Client: The target is the bacterial thiamine biosynthesis protein ThiS: MKIMKISIVLEGYLKDKYSFSPIELNYSKAVTIHKILEEAKISSADIFFIKVEDSLVKEDYFVRKSCKIKLFPIIGGG

The starting minibinder is: NNNNPNVITMRDLMEFADKQMAVQGGDPEYRELYLRLRRAYGEDPDEFLRVLDEMVDFFRRKYGKRYAEEIDLLRMARDQLARSLRQ

Consultant: All structures and outcomes here are computed predictions, plausible but unverified by measurement.

Client: Would the binder swap Y67->K count as affinity-maturing?

Consultant: No, predicted affinity stays flat. On helix 4, tyrosine touches target I75 and G76 and hydrogen-bonds to the G77 backbone. Lysine keeps only the I75 contact, suggesting that bond is dispensable. The start remains the running best.

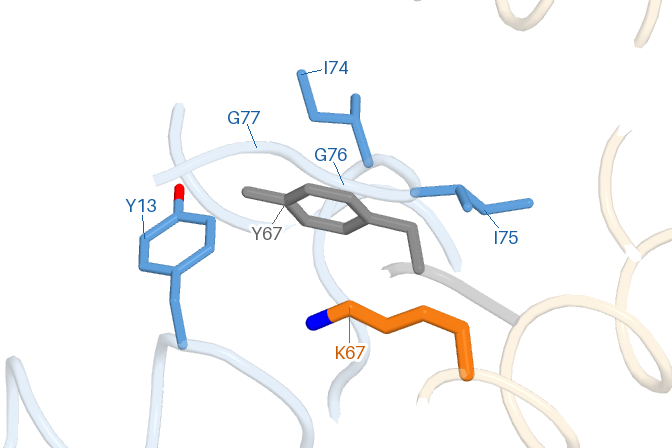
Y67->K beside target I75, G76 and G77, with the old side chain gray, the new one orange and target residues blue. Each close-up shows one of several predicted models, with close polar atoms joined by dashes; the description keeps to bonds found in a majority of the models.

Client: Would the binder bind better or worse after K19->A + Y67->Q?

Consultant: Neither, it is predicted to be similar. On helix 1, position 19 trades target I74 for F48. Glutamine at 67 replaces the tyrosine's contacts with a hydrogen bond to the target's G76 backbone. Neither swap is kept.

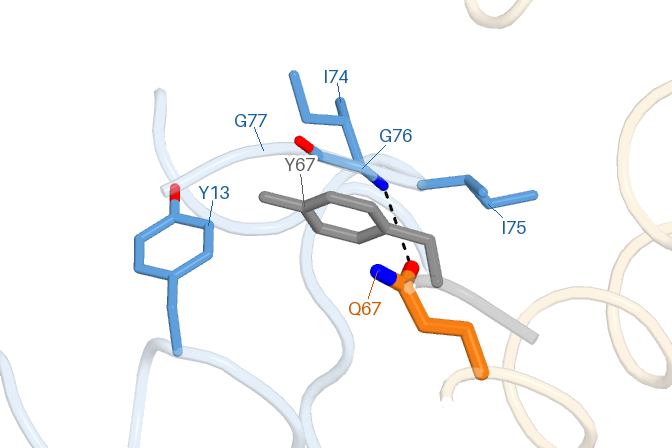
Y67->Q near target I75, G76 and G77.

Client: What is the expected outcome of V23->L?

Consultant: Probably unchanged binding. The longer helix 1 side chain keeps target G76 and also reaches I74. Helix 4 meanwhile gains and loses contacts around target I75 and lets go of L56, perhaps cancelling any benefit.

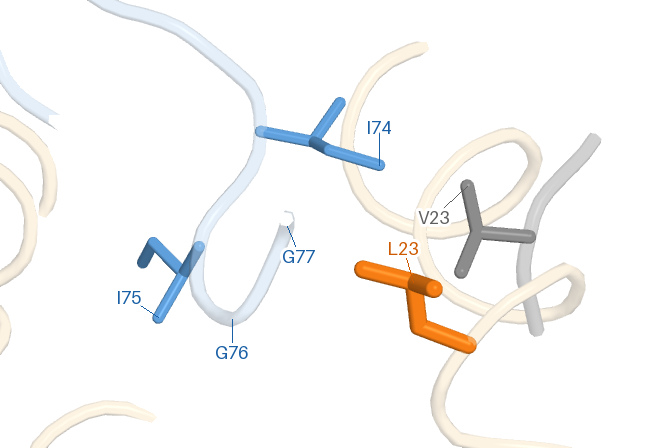
V23->L near target I74 and G76.

Client: Tell me if F59->Y compromises binding.

Consultant: No, modelled binding is intact, though no better. Either ring on helix 3 rests against target I75, and the added hydroxyl finds no partner on the target.

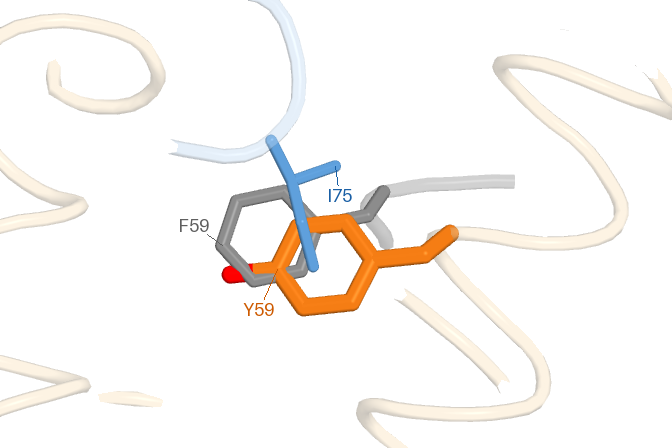
F59->Y beside target I75.

Client: Would the I8->A variant bind less well than the running best?

Consultant: No, about as well, by prediction. This loop isoleucine only grazes target L56, and alanine makes no lasting contact. Binder I71 and L73 also lose target I75 and L56, respectively, at no evident cost.

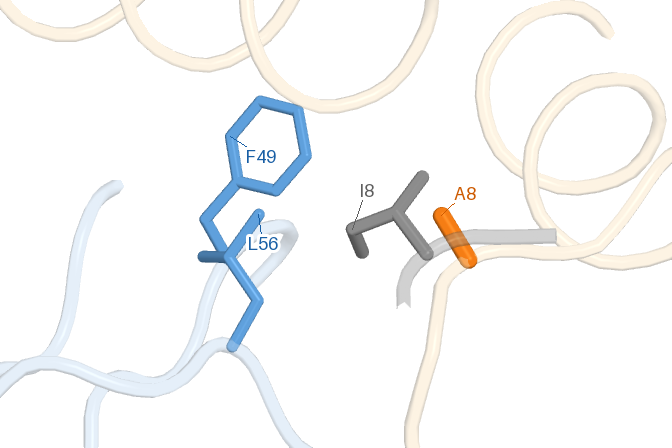
I8->A near target F49 and L56.

Client: Would Q24->Y + L73->F mature affinity?

Consultant: No, it erodes predicted affinity, so the start stays. Y24 on helix 1 preserves the hydrogen bond to target I75's backbone and adds packing there. F73 on helix 4 adds target K51 to F49, L56 and F72. However, binder V23 and Y63 lose hold of the target's I75–G76 stretch. The bulkier rings may displace them, but this round cannot separate the swaps.

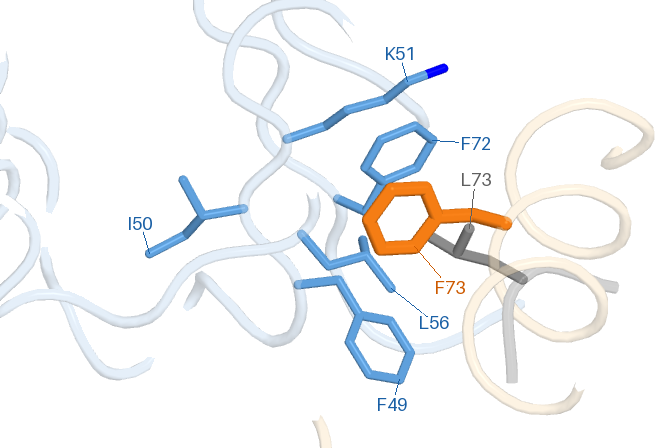
L73->F among target F49, K51, L56 and F72.

Client: Would binding be better or worse after Y67->R?

Consultant: Better, the predictions say, making this the running best. Arginine keeps target I75 but gives up G76 and G77. Elsewhere, binder L13 meets target F49, binder L74 meets I75, and binder E70 trades I75 for a hydrogen bond to target G12's backbone. Since lysine brings no gain, charge alone is an unlikely explanation; arginine's shape may let the neighbours settle differently.

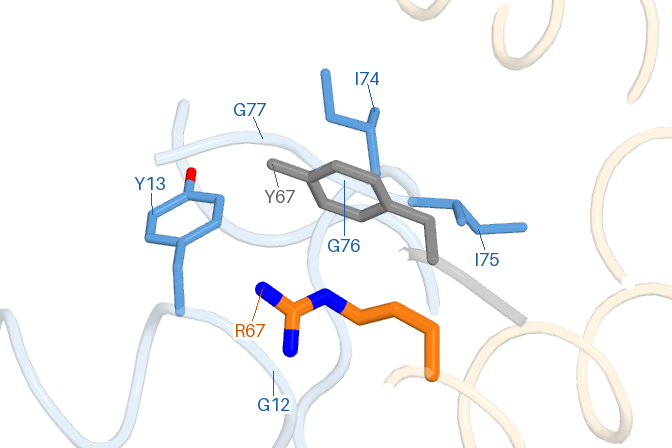
Y67->R near target G12, I75, G76 and G77.

Client: What should I expect from L13->M?

Consultant: Probably unchanged binding in the model. Both hydrophobic side chains reach from helix 1 to target F49, so methionine offers nothing new and leucine stays.

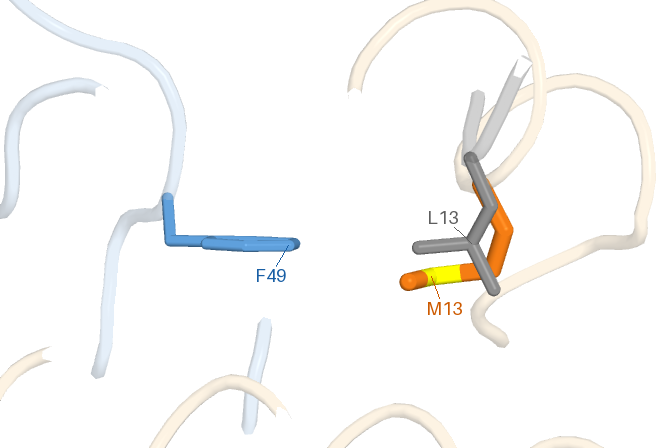
L13->M beside target F49.

Client: Tell me whether E70->F compromises binding.

Consultant: Yes, predicted binding is severely compromised. The helix 4 glutamate touches target F72 and bonds to the G12 backbone. Phenylalanine loses that bond and spreads across target F48, F49, F72 and I75, while binder L13 loses F49 and binder F16 loses F49 and I75. The ring probably competes with helix 1 for the same hydrophobic surface.

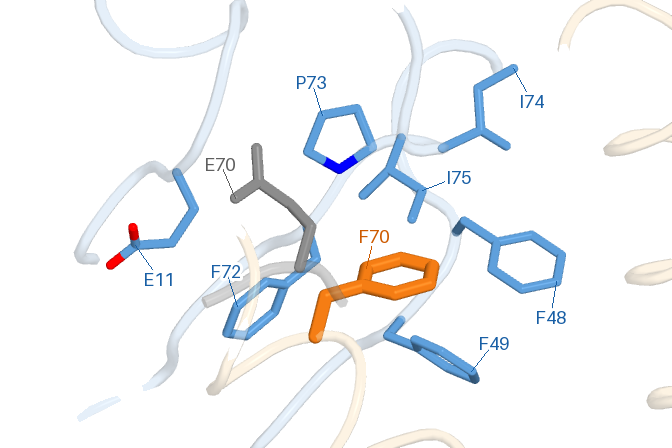
E70->F among target F48, F49, F72 and I75.

Client: Would F16->V + V23->P bind less well than the running best?

Consultant: No, it is expected to bind about as well. On helix 1, V16 holds target F48 and F49 but no longer reaches I74 and I75, while proline preserves position 23's contacts with I74 and G76. New hydrogen bonds to target K58 and S44 may compensate. Binder E70 loses its G12 bond here too, so that loss alone hardly explains the previous round. The pair is set aside.

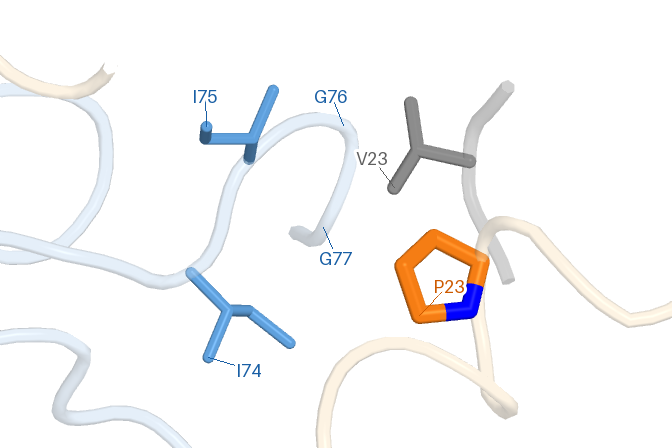
V23->P near target I74 and G76.

Client: Would N6->E + E69->R be considered affinity-maturing?

Consultant: No, computed affinity falls. In the binder's loop, N6 hydrogen-bonds to target D60 and the K58 backbone, whereas glutamate merely brushes L56 and K58. On helix 4, R69 turns a like-charge encounter with target E11 into a salt bridge, but forfeits the bridge to target K70. Helix 1 also loses contacts with F48 and F49. Either swap could be responsible.

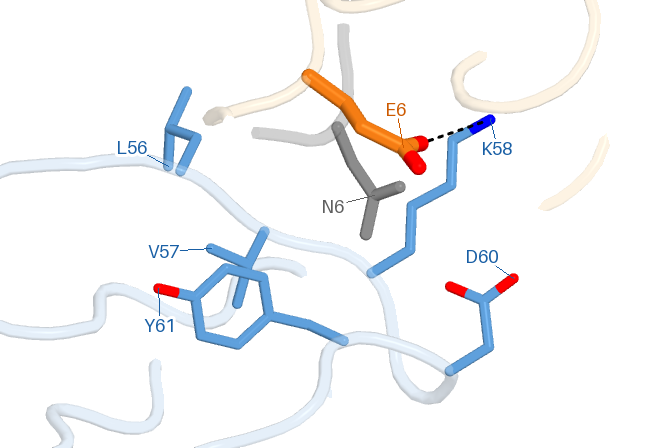
N6->E near target L56, K58 and D60.

Client: Would the binder do better or worse with L73->A?

Consultant: Better, in predicted binding, so it joins Y67->R in the running best. Alanine still touches target F49 and F72 while releasing L56. Binder M76 gains target K51, and binder N6 bonds to target Y61's backbone. A small side chain may let helix 4 sit more snugly, which would also fit the poorer showing of the pair containing F73.

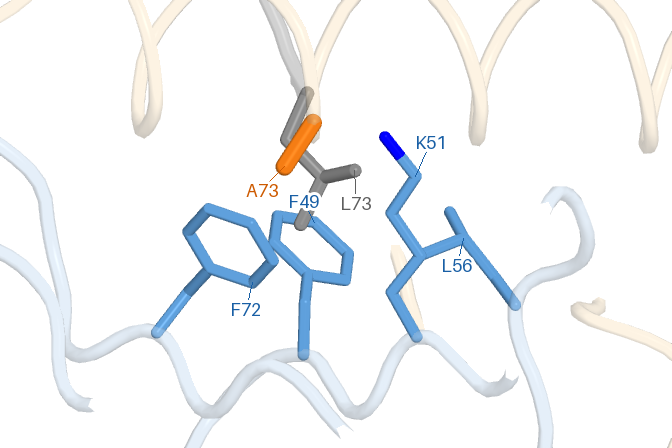
L73->A among target F49, K51, L56 and F72.

Client: What is the expected binding outcome of D12->Y + M76->Y?

Consultant: Probably no change, so neither is carried forward. On helix 1, Y12 exchanges a salt bridge with target K58 for contact with F48, F49 and K58, plus a bond to the F48 backbone. On helix 4, Y76 keeps target L56, drops K51 and bonds to the D54 backbone. Binder N6 and Q80 lose hydrogen bonds, possibly offsetting the gains.

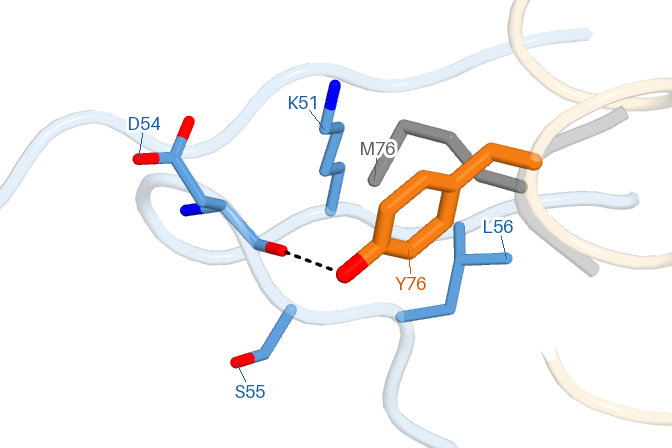
M76->Y near target K51, D54 and L56.

Client: Does E15->R compromise binding?

Consultant: No, predicted binding holds level. Arginine on helix 1 leans against target F48, which glutamate only skims, but binder Q80 loses its hold on target L56. E15 stays.

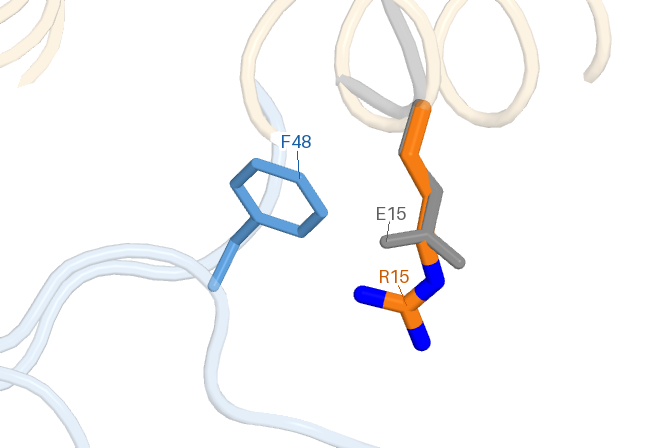
E15->R beside target F48.

Client: Would F16->Y + K19->A bind less well than the running best?

Consultant: No, it is predicted to bind better, and both swaps are kept. Y16 retains target F48 and F49 and shifts from I75 to I74, while A19 touches F48 as lysine does. Binder E70 is no longer close to the like-charged target E11, which may help, although binder Q24 and I71 lose I75. The contacts don't clearly explain the gain, and neither swap is tried alone.

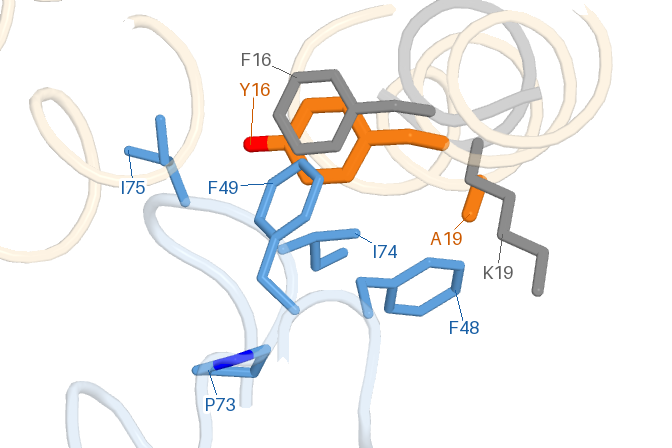
F16->Y + K19->A near target F48, F49, I74 and I75.

Client: Is Y63->N + M76->V an affinity-maturing change?

Consultant: No, it erodes modelled affinity. The helix 3 tyrosine covers target I75 and G76, while asparagine scarcely reaches I75. Valine at 76 keeps target L56 but loses K51. Both shorter side chains give up packing, and both are less suited to helices, so either may contribute.

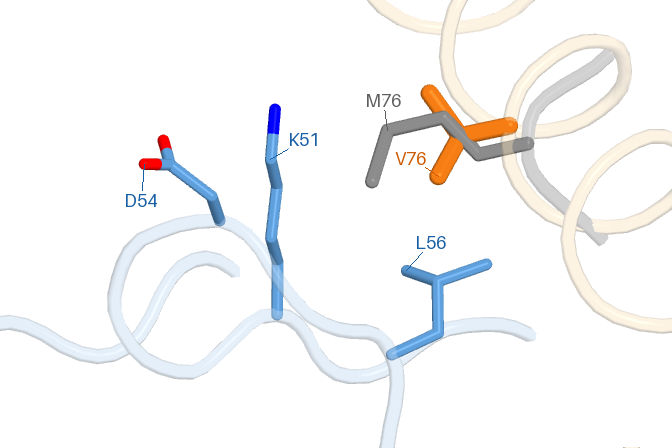
M76->V near target K51, D54 and L56.

Client: Would binding be better or worse after N4->I?

Consultant: Neither, it is expected to be similar. This loop position makes no persistent target contact with either side chain, and N4 stays.

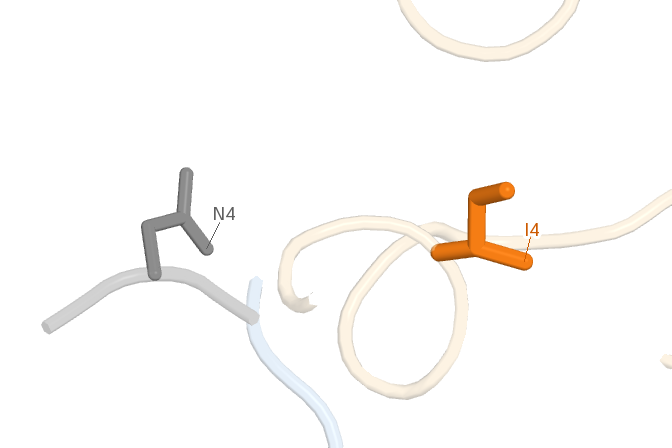
N4->I, with the old binder laid onto the new pose and no target residue close enough to draw.

Client: Which design comes out best overall?

Consultant: The one carrying F16->Y + K19->A + Y67->R + L73->A. It is predicted to be far better than the start, with a confidently modelled interface: NNNNPNVITMRDLMEYADAQMAVQGGDPEYRELYLRLRRAYGEDPDEFLRVLDEMVDFFRRKYGKRRAEEIDALRMARDQLARSLRQ

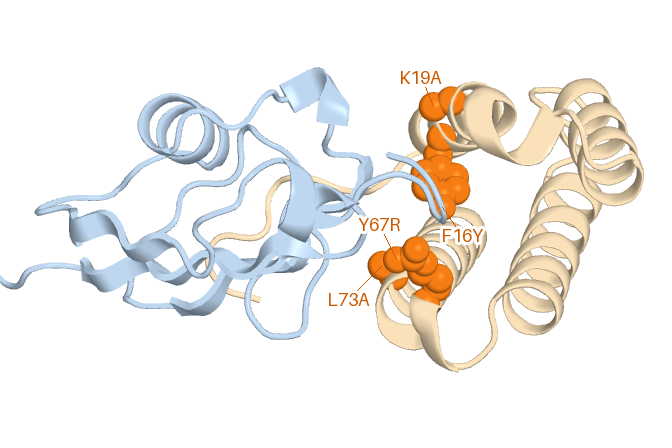
The whole final complex, with the target pale blue, the binder pale orange and side chains that differ from the start as orange spheres.

Client: So what does this target want from a binder?

Consultant: The predictions favor hydrophobic cover over two regions. On the target's strands, F48, F49 and F72 are met by binder L13, Y16, A19, A73, L74 and A77. Position 73 does best small, 13 accepts leucine or methionine, and tyrosine at 16 is favored together with alanine at 19.

The target's I74–G76 tail is held by binder Y16, V23, F59, Y63 and R67, with Q20 hydrogen-bonding to its backbone. Arginine is the best residue tried at 67, and either phenylalanine or tyrosine serves at 59. Around these regions, binder D12 and E69 form salt bridges with target K58 and K70, and binder M76 spans target K51 and L56.

Above all, the predictions argue against phenylalanine at binder position 70. They also disfavor, as pairs, enlarging 24 and 73, shortening 63 and 76, and N6->E + E69->R. A swap is best judged by what its neighbours lose as well as by what it touches.